Minibinder variants against NifU

The target was the bacterial nitrogen fixation protein NifU (NifU-like protein).

Target sequence: MNEQTQMNFWQDHSLEYLEMAFKTDFQERVENPDGHGRRTGECGDTVEFFLMATNGVLTSITYDVDGCKNTNACANTVVHLATGKTVDAAWNITHEDVSAFLKTLPAHDTHCAELAVGAFYLALKDLARQSKHVNTVNTKENAIDGQDIIV

Starting binder sequence: SEREEIRRMHEGMSPEERAAFRAEVDGLVDELEASPDKPEALRAENRDLAERIRRVIEDLAPNEEDELKALLLSANLVKQLLAQ

Backbone model:
């Protein structure tokens, strides 16, 4: 007879979930990303994304997670869906896309997927902001005087 | 919580017991791959699934508690697949 109590912790997971929950290839903090996003959910889990882009294409996506394996699976799924996309196309990735790819997320699947996609959107927003900031700084370097508040 | 259950199980297992559990899970995956007494179409599917599950096990997390969790999840999945 199966032990019912232990089996309840381990029910309802797909192979896609297992693959994304334990994949570590893209778990890396990057010191000077082109875009950075960090979000902490109500459960206390934190997701960070580190983006590099060239000519409007995402060339590197890495993440860090402080949280459960569900949250790690969601962050990795964002990496999987976003790899090779333009920055503009990457905005179209939704938490429903993440949930659909994983097929099975236990009770908090909406929360973990929303958290990961939310952190990713913050990184995309920061990518846009940093691009405009660099252009503004380049324009201002010829005009601004003496304050170290300029890069 | 799931994290607490894994920690308790890990703390209750010797390194030898964890190695024996790893070997047990490897044996389950081998059984899935072989799929004796199954139609060829299902055997082909099971070979592909066994390869993917082995990759999950081989790419285990960087600490012993995460390794134990990956093995438990893989064992449960393989047992479900063997029951089909």
């Amino acid at each position: 007879m199966n032990e019912q109590t232990q089996m309840n912790f381990w029910q309802d997971h797909s192979l896609e979930y297992l693959e994304m929950a334990f994949k570590t290839d893209f778990q890396e903090r990057v010191e000077n990303p082109d875009g950075h996003g960090r979000r902490t959910g109500e459960c206390g889990d934190t997701v960070e994304f580190f983006l590099m882009a060239t000519n409007g294409v995402l060339t590197s996506i890495t993440y860090d997670v402080d949280g459960c394996k569900n949250t790690n699976a969601c962050a990795n799924t964002v990496v999987h869906l976003a790899t090779g996309k333009t920055v503009d196309a990457a905005w179209n990735i939704t938490h429903e896309d993440v949930s659909a790819f994983l097929k099975t997320l236990p009770a908090h699947d909406t929360h973990c997927a929303e958290l990961a996609v939310g952190a990713f959107y913050l990184a995309l927003k920061d990518l846009a902001r940093q691009s405009k900031h660099v252009n503004t700084v380049n324009t201002k370097e010829n005009a601004i005087d003496g304050q170290d508040i300029i890069v | 919580s799931e994290r607490e259950e894994i920690r308790r199980m890990h703390e209750g297992m010797s390194p030898e017991e964890r190695a024996a559990f790893r070997a047990e899970v490897d044996g389950l995956v081998d059984e899935l791959e072989a799929s004796p007494d199954k139609p060829e179409a299902l055997r082909a599917e099971n070979r592909d699934l066994a390869e993917r599950i082995r990759r999950v096990i081989e790419d285990l997390a960087p600490n012993e508690e995460d390794e134990l969790k990956a093995l438990l999840l893989s064992a449960n999945l393989v047992k479900q697949l063997l029951a089909q």

All structures and outcomes below were predicted by computation, and none was measured in an experiment.

The first variant changed binder leucine 73 to tyrosine. This helix 4 leucine lay against target Trp10, His13, Leu18 and Phe22. Predicted affinity fell sharply, and the starting design remained the parent sequence. The variant could not be placed reliably on the target. A rigid ring with a hydroxyl at its tip was probably too bulky for a site enclosed by large side chains.

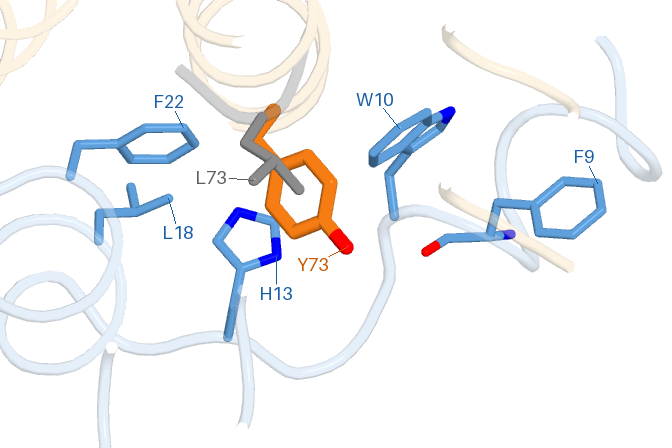
Binder leucine 73 to tyrosine, overlaid on the parent pose, with the old side chain in gray, the new one in orange, and target Phe9, Trp10, His13, Leu18 and Phe22 in blue. Throughout, dashed lines are the polar contacts of just the one model drawn; the text counts only contacts that most of the models share.

One turn along helix 4, binder leucine 77, which touched target Leu15, was changed to phenylalanine. The mutation was predicted to weaken binding greatly and was dropped. No dependable complex emerged. Both side chains are hydrophobic, so the likely problem was the size or flat shape of the ring.

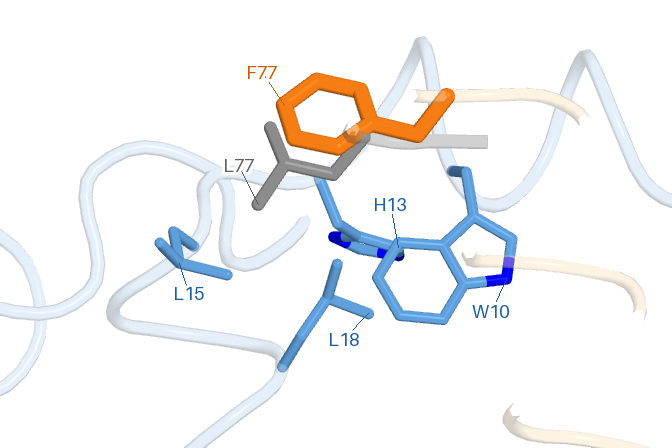
Binder leucine 77 to phenylalanine, with target Trp10, His13, Leu15 and Leu18.

On binder helix 3, valine 56 to aspartate replaced a residue that rested on target Leu18 and Glu19. Predicted affinity dropped far below that of the parent sequence, which was kept. The new contacts were uncertain, but aspartate would be expected to give up nonpolar packing against the leucine and to repel the glutamate.

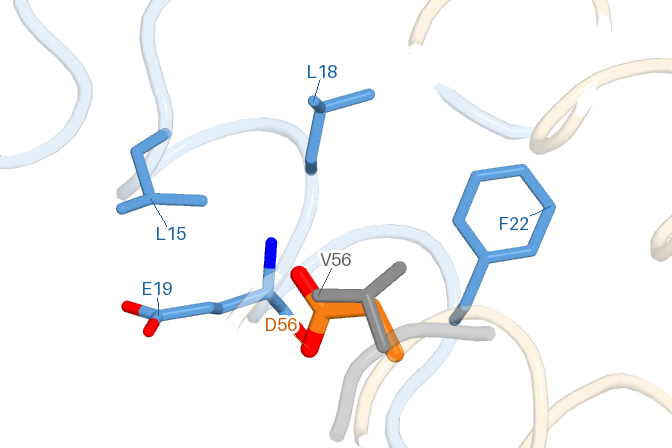
Binder valine 56 to aspartate, overlaid on the parent pose, with target Leu15, Leu18, Glu19 and Phe22.

Binder alanine 70 to proline altered a helix 4 residue whose methyl group met target Phe22. A large loss of predicted affinity followed, and alanine stayed. The binding geometry was unresolved. Proline lacks the backbone amide hydrogen that a helix uses for hydrogen bonding, so it may have distorted this stretch of the interface.

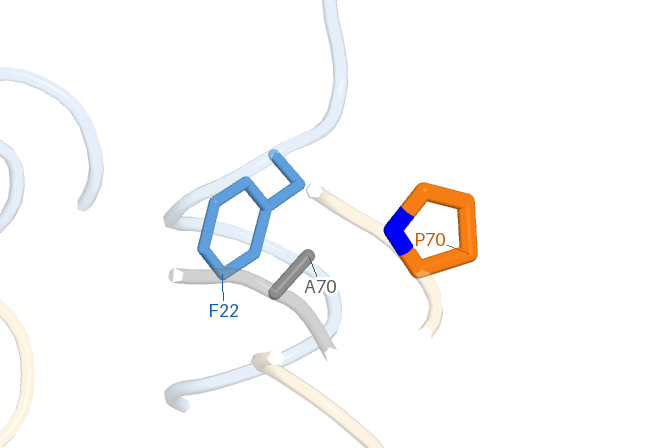
Binder alanine 70 to proline, overlaid on the parent pose, with target Phe22.

The next variant combined binder serine 1 to phenylalanine with arginine 52 to valine. Ser1, in the terminal loop, had no persistent target contact, while Arg52 on helix 3 lay against target Leu15 and formed salt bridges with Glu16 and Glu19. Together the mutations were predicted to weaken binding severely, and neither was kept. No reliable pose was found. Loss of the salt bridges was a plausible cause, although the two mutations were not separated.

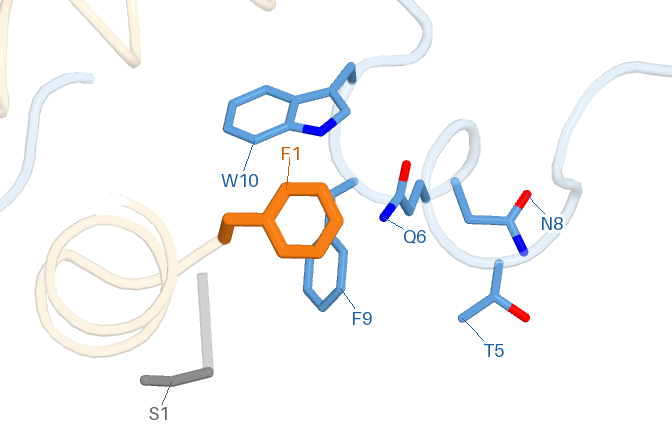
Binder serine 1 to phenylalanine, overlaid on the parent pose, with target Thr5, Gln6, Asn8, Phe9 and Trp10.

Binder arginine 52 to phenylalanine was then made alone, again replacing the partner of target Leu15, Glu16 and Glu19. Predicted affinity fell steeply, so arginine was retained. The placement of this variant was also doubtful. Phenylalanine could in principle pack against a leucine, but it has no positive charge to offer the glutamates, which suggested that charge pairing mattered here.

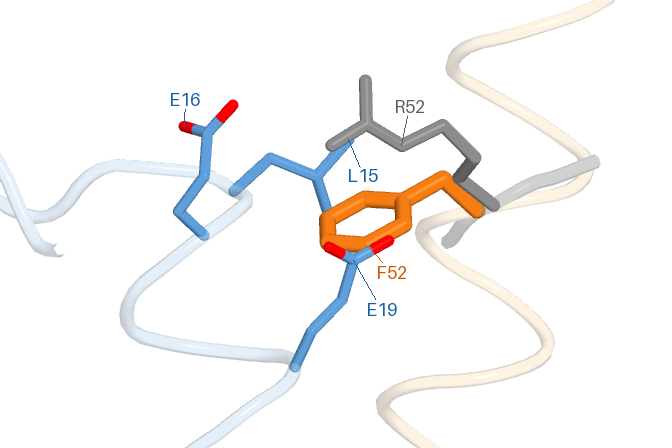
Binder arginine 52 to phenylalanine, overlaid on the parent pose, with target Leu15, Glu16 and Glu19.

Binder glutamate 58 to lysine was paired with asparagine 76 to histidine. Glu58 on helix 3 made no consistent contact with the target, and Asn76 on helix 4 touched target Trp10. The pair was predicted to weaken binding and was set aside. The modelled complex was too uncertain to explain why, and either the charge reversal or the larger ring could have contributed.

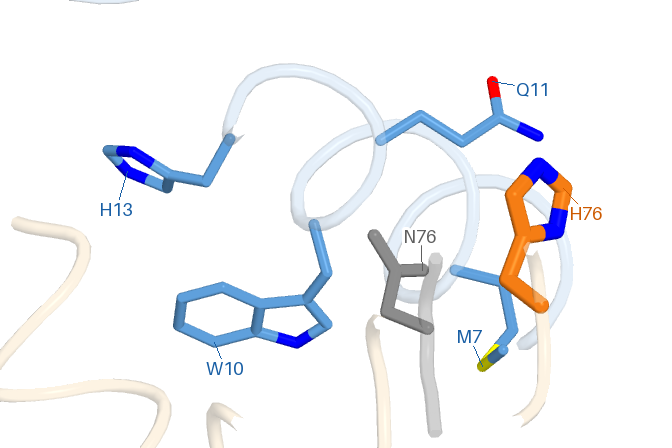
Binder asparagine 76 to histidine, with target Met7, Trp10, Gln11 and His13.

Two mutations on binder helix 4 came next, lysine 69 to glutamine and leucine 73 to methionine. Binder Lys69 had lain against target Trp10, Phe22 and the target's own Lys69, while Leu73 touched target Trp10, His13, Leu18 and Phe22. Predicted affinity rose sharply, and this variant became the parent sequence. Gln69 still met target Trp10 and Phe22 but no longer the target lysine. Met73 kept target His13, Leu18 and Phe22, left Trp10 and reached Tyr17. Glutamine may have relieved repulsion between the lysines, and the flexible, unbranched methionine may have fitted better among the rings. Neither mutation was tested alone, so the gain belonged to the pair.

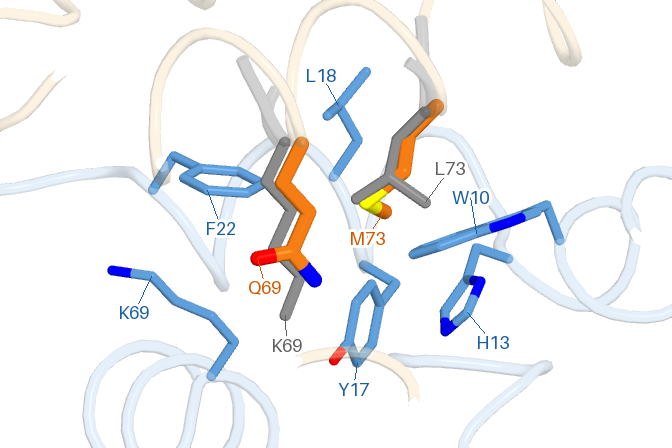
Binder leucine 73 to methionine and lysine 69 to glutamine, with target Trp10, His13, Tyr17, Leu18, Phe22 and Lys69.

On the same helix, binder aspartate 66 to arginine was combined with asparagine 76 to histidine. In the new parent sequence, Asp66 formed a salt bridge with target Lys69, and Asn76 touched target Met7. Predicted binding was much weaker, and both mutations were discarded. The variant had no trustworthy pose. Arginine would put a positive charge beside the target lysine, but His76 had now appeared in two unfavorable pairs and may have shared responsibility.

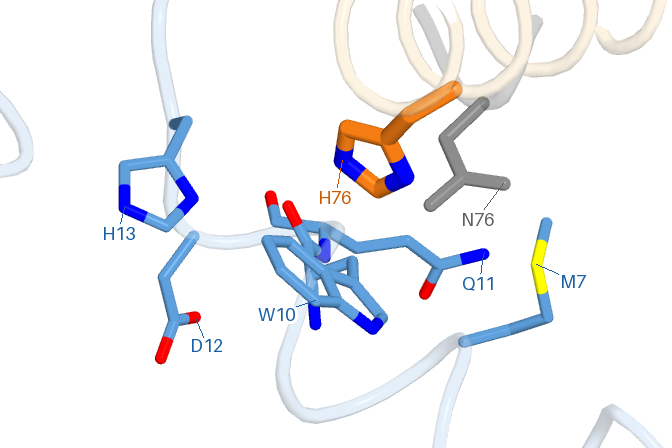
Binder asparagine 76 to histidine, overlaid on the parent pose, with target Met7, Trp10, Gln11, Asp12 and His13.

Binder alanine 70 to glutamate returned to the small helix 4 residue facing target Phe22. Predicted affinity fell a long way, leaving the parent sequence in place. New contacts could not be assigned. The position probably offered too little room for a longer side chain, and a carboxylate is a poor partner for the face of an aromatic ring.

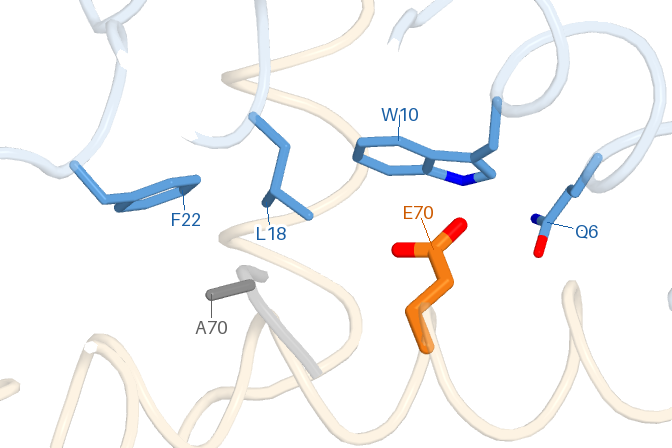
Binder alanine 70 to glutamate, overlaid on the parent pose, with target Gln6, Trp10, Leu18 and Phe22.

Another variant changed binder valine 56 to lysine and methionine 73 to valine. Val56 on helix 3 now touched target Leu18, Glu19 and Phe22, and Met73 on helix 4 touched target His13, Tyr17, Leu18 and Phe22. The combination was predicted to weaken binding greatly and was not carried forward. It gave no well-defined complex. Lysine may have brought a charge into a largely nonpolar patch, and valine is shorter than methionine and less suited to a helix, but their separate effects were unknown.

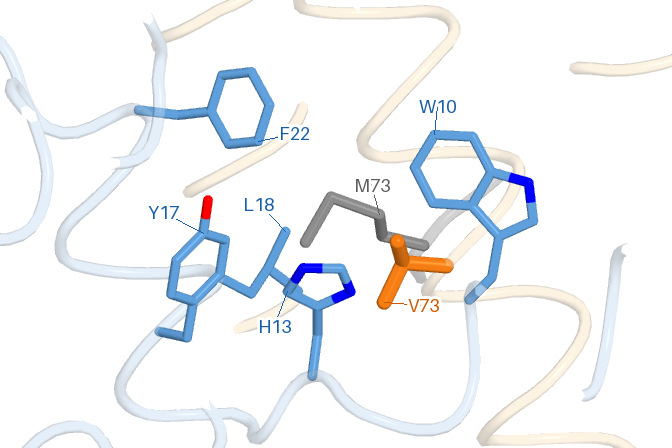
Binder methionine 73 to valine, overlaid on the parent pose, with target Trp10, His13, Tyr17, Leu18 and Phe22.

On binder helix 3, leucine 49 to valine was made together with arginine 52 to histidine. Leu49 only grazed target Leu15, whereas Arg52 lay against it and paired with target Glu16 and Glu19. There was a large fall in predicted affinity, and the parent sequence stood. The pose was unreliable. Histidine is shorter than arginine and mostly neutral, so lost salt bridges again fitted the result, though a contribution from Val49 could not be excluded.

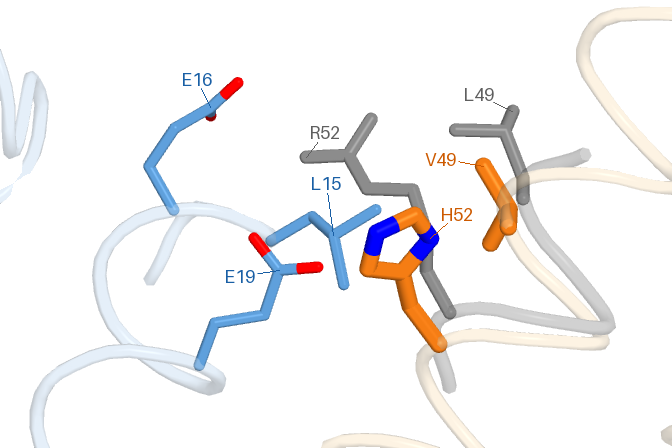
Binder arginine 52 to histidine and leucine 49 to valine, overlaid on the parent pose, with target Leu15, Glu16 and Glu19.

Binder alanine 70 to phenylalanine put an aromatic ring in place of the methyl group touching target Phe22. Predicted affinity dropped steeply, and the mutation was rejected. No clear binding arrangement emerged. With proline, glutamate and phenylalanine all unfavorable, the simplest inference was that this position needed a small residue that sits well in a helix.

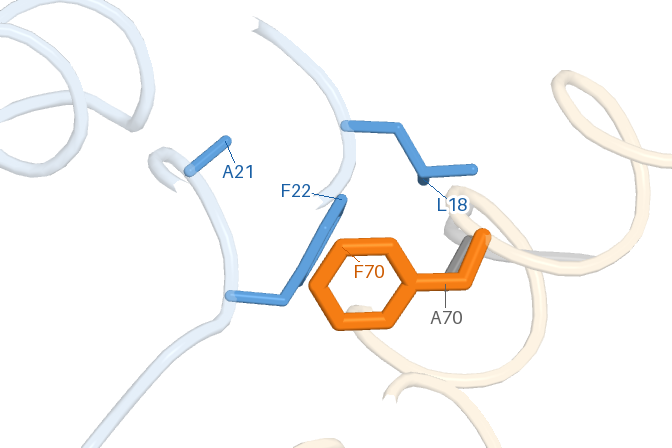
Binder alanine 70 to phenylalanine, overlaid on the parent pose, with target Leu18, Ala21 and Phe22.

Binder leucine 60 to alanine shortened a helix 3 side chain that also touched target Phe22. This mutation was predicted to strengthen binding, and it joined Gln69 and Met73 in the parent sequence. Ala60 still contacted the same ring. The smaller side chain may have let the helix settle more comfortably against it, although the contacts alone did not explain the gain.

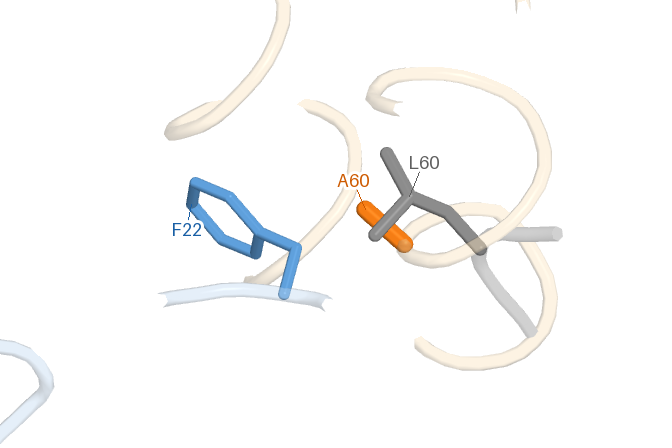
Binder leucine 60 to alanine, with target Phe22.

At the same position beside target Phe22, binder alanine 60 was then changed to isoleucine. Predicted affinity fell, so alanine was kept. Ile60 made no lasting target contact, and binder Arg52 lost its packing against target Glu19. The branched side chain may have shifted helix 3, consistent with alanine also being preferred over leucine.

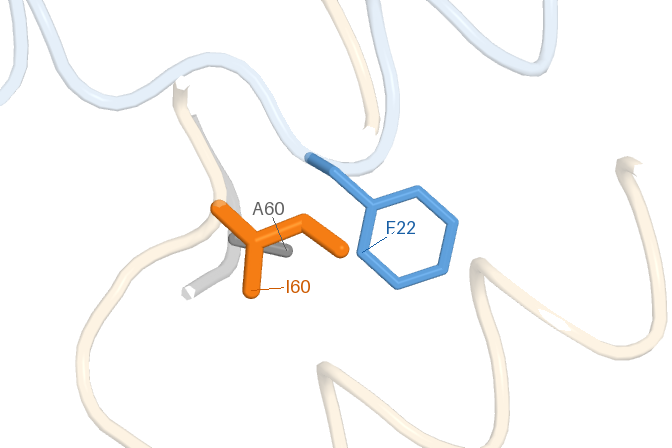
Binder alanine 60 to isoleucine, with target Phe22.

Binder isoleucine 53 to tyrosine replaced a helix 3 residue resting on target Leu15. The variant was predicted to bind far more weakly and was dropped. Its position on the target could not be established. As with phenylalanine at binder position 77, an aromatic ring was probably too large for the space around this target leucine.

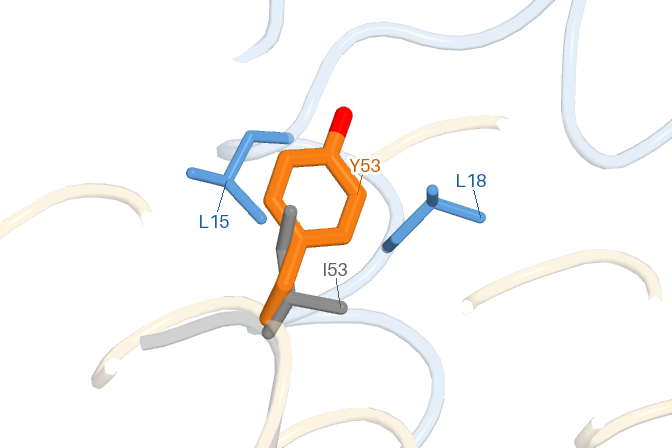
Binder isoleucine 53 to tyrosine, with target Leu15 and Leu18.

Binder leucine 77 to alanine shortened the helix 4 side chain touching target Leu15. A large decline in predicted affinity resulted, and leucine was retained. Ala77 no longer made consistent contact with the target, presumably because it was too short. Taken with the phenylalanine variant, this suggested a need for a medium-sized aliphatic residue.

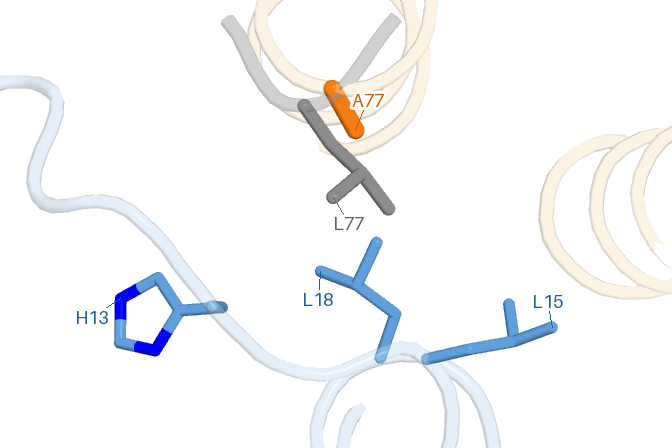
Binder leucine 77 to alanine, with target His13, Leu15 and Leu18.

Binder leucine 72 to isoleucine moved the branch point of a helix 4 side chain lying against target Trp10. Predicted affinity was essentially unchanged, and the parent sequence was kept. Ile72 had no persistent target contact, which suggested that this contact with the tryptophan contributed little.

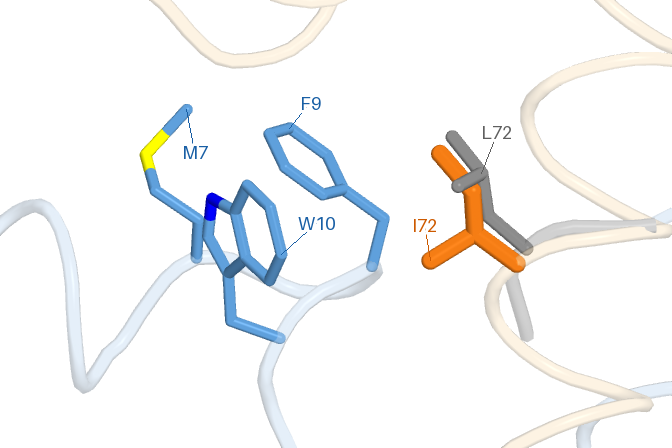
Binder leucine 72 to isoleucine, with target Met7, Phe9 and Trp10.

The best design overall carried leucine 60 to alanine, lysine 69 to glutamine and leucine 73 to methionine. It was predicted to bind far better than the starting design, and its interface was modelled with confidence.

Final binder sequence: SEREEIRRMHEGMSPEERAAFRAEVDGLVDELEASPDKPEALRAENRDLAERIRRVIEDAAPNEEDELQALLMSANLVKQLLAQ

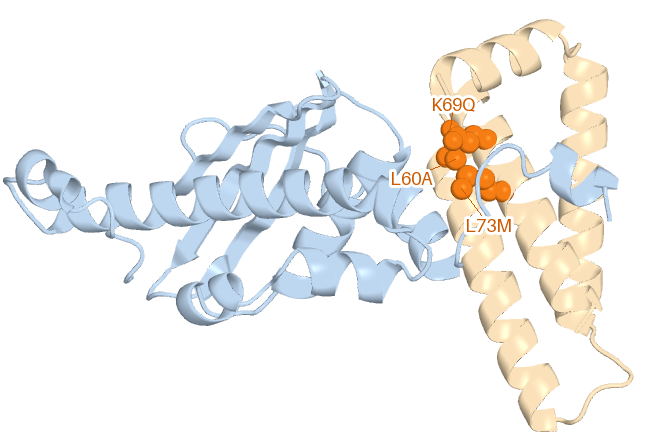
The whole final complex, with the target in pale blue, the binder in pale orange and the side chains that differ from the start as orange spheres.

The predictions favored a binder whose helices 3 and 4 covered target Leu15, Leu18 and Phe22 with closely fitted nonpolar side chains. Binder Ile53 and Leu77 met target Leu15, binder Val56 lay across target Leu18, Glu19 and Phe22, and alanines at binder positions 60 and 70 sat against the Phe22 ring. Flexible Met73, reaching target His13, Tyr17, Leu18 and Phe22, was favored together with neutral Gln69. Around this patch, the preferred designs kept complementary charges, with binder Arg52 facing target Glu16 and Glu19, and binder Asp66 facing target Lys69, although Asp66 was only changed as part of a pair.

The predictions argued against aromatic rings at binder positions 52, 53, 70, 73 and 77, acidic residues at 56 and 70, and proline at 70. Side-chain size had to be judged site by site: trimming leucine to alanine raised predicted affinity at position 60, where the target stayed within reach, and greatly lowered it at position 77, where the contact was lost.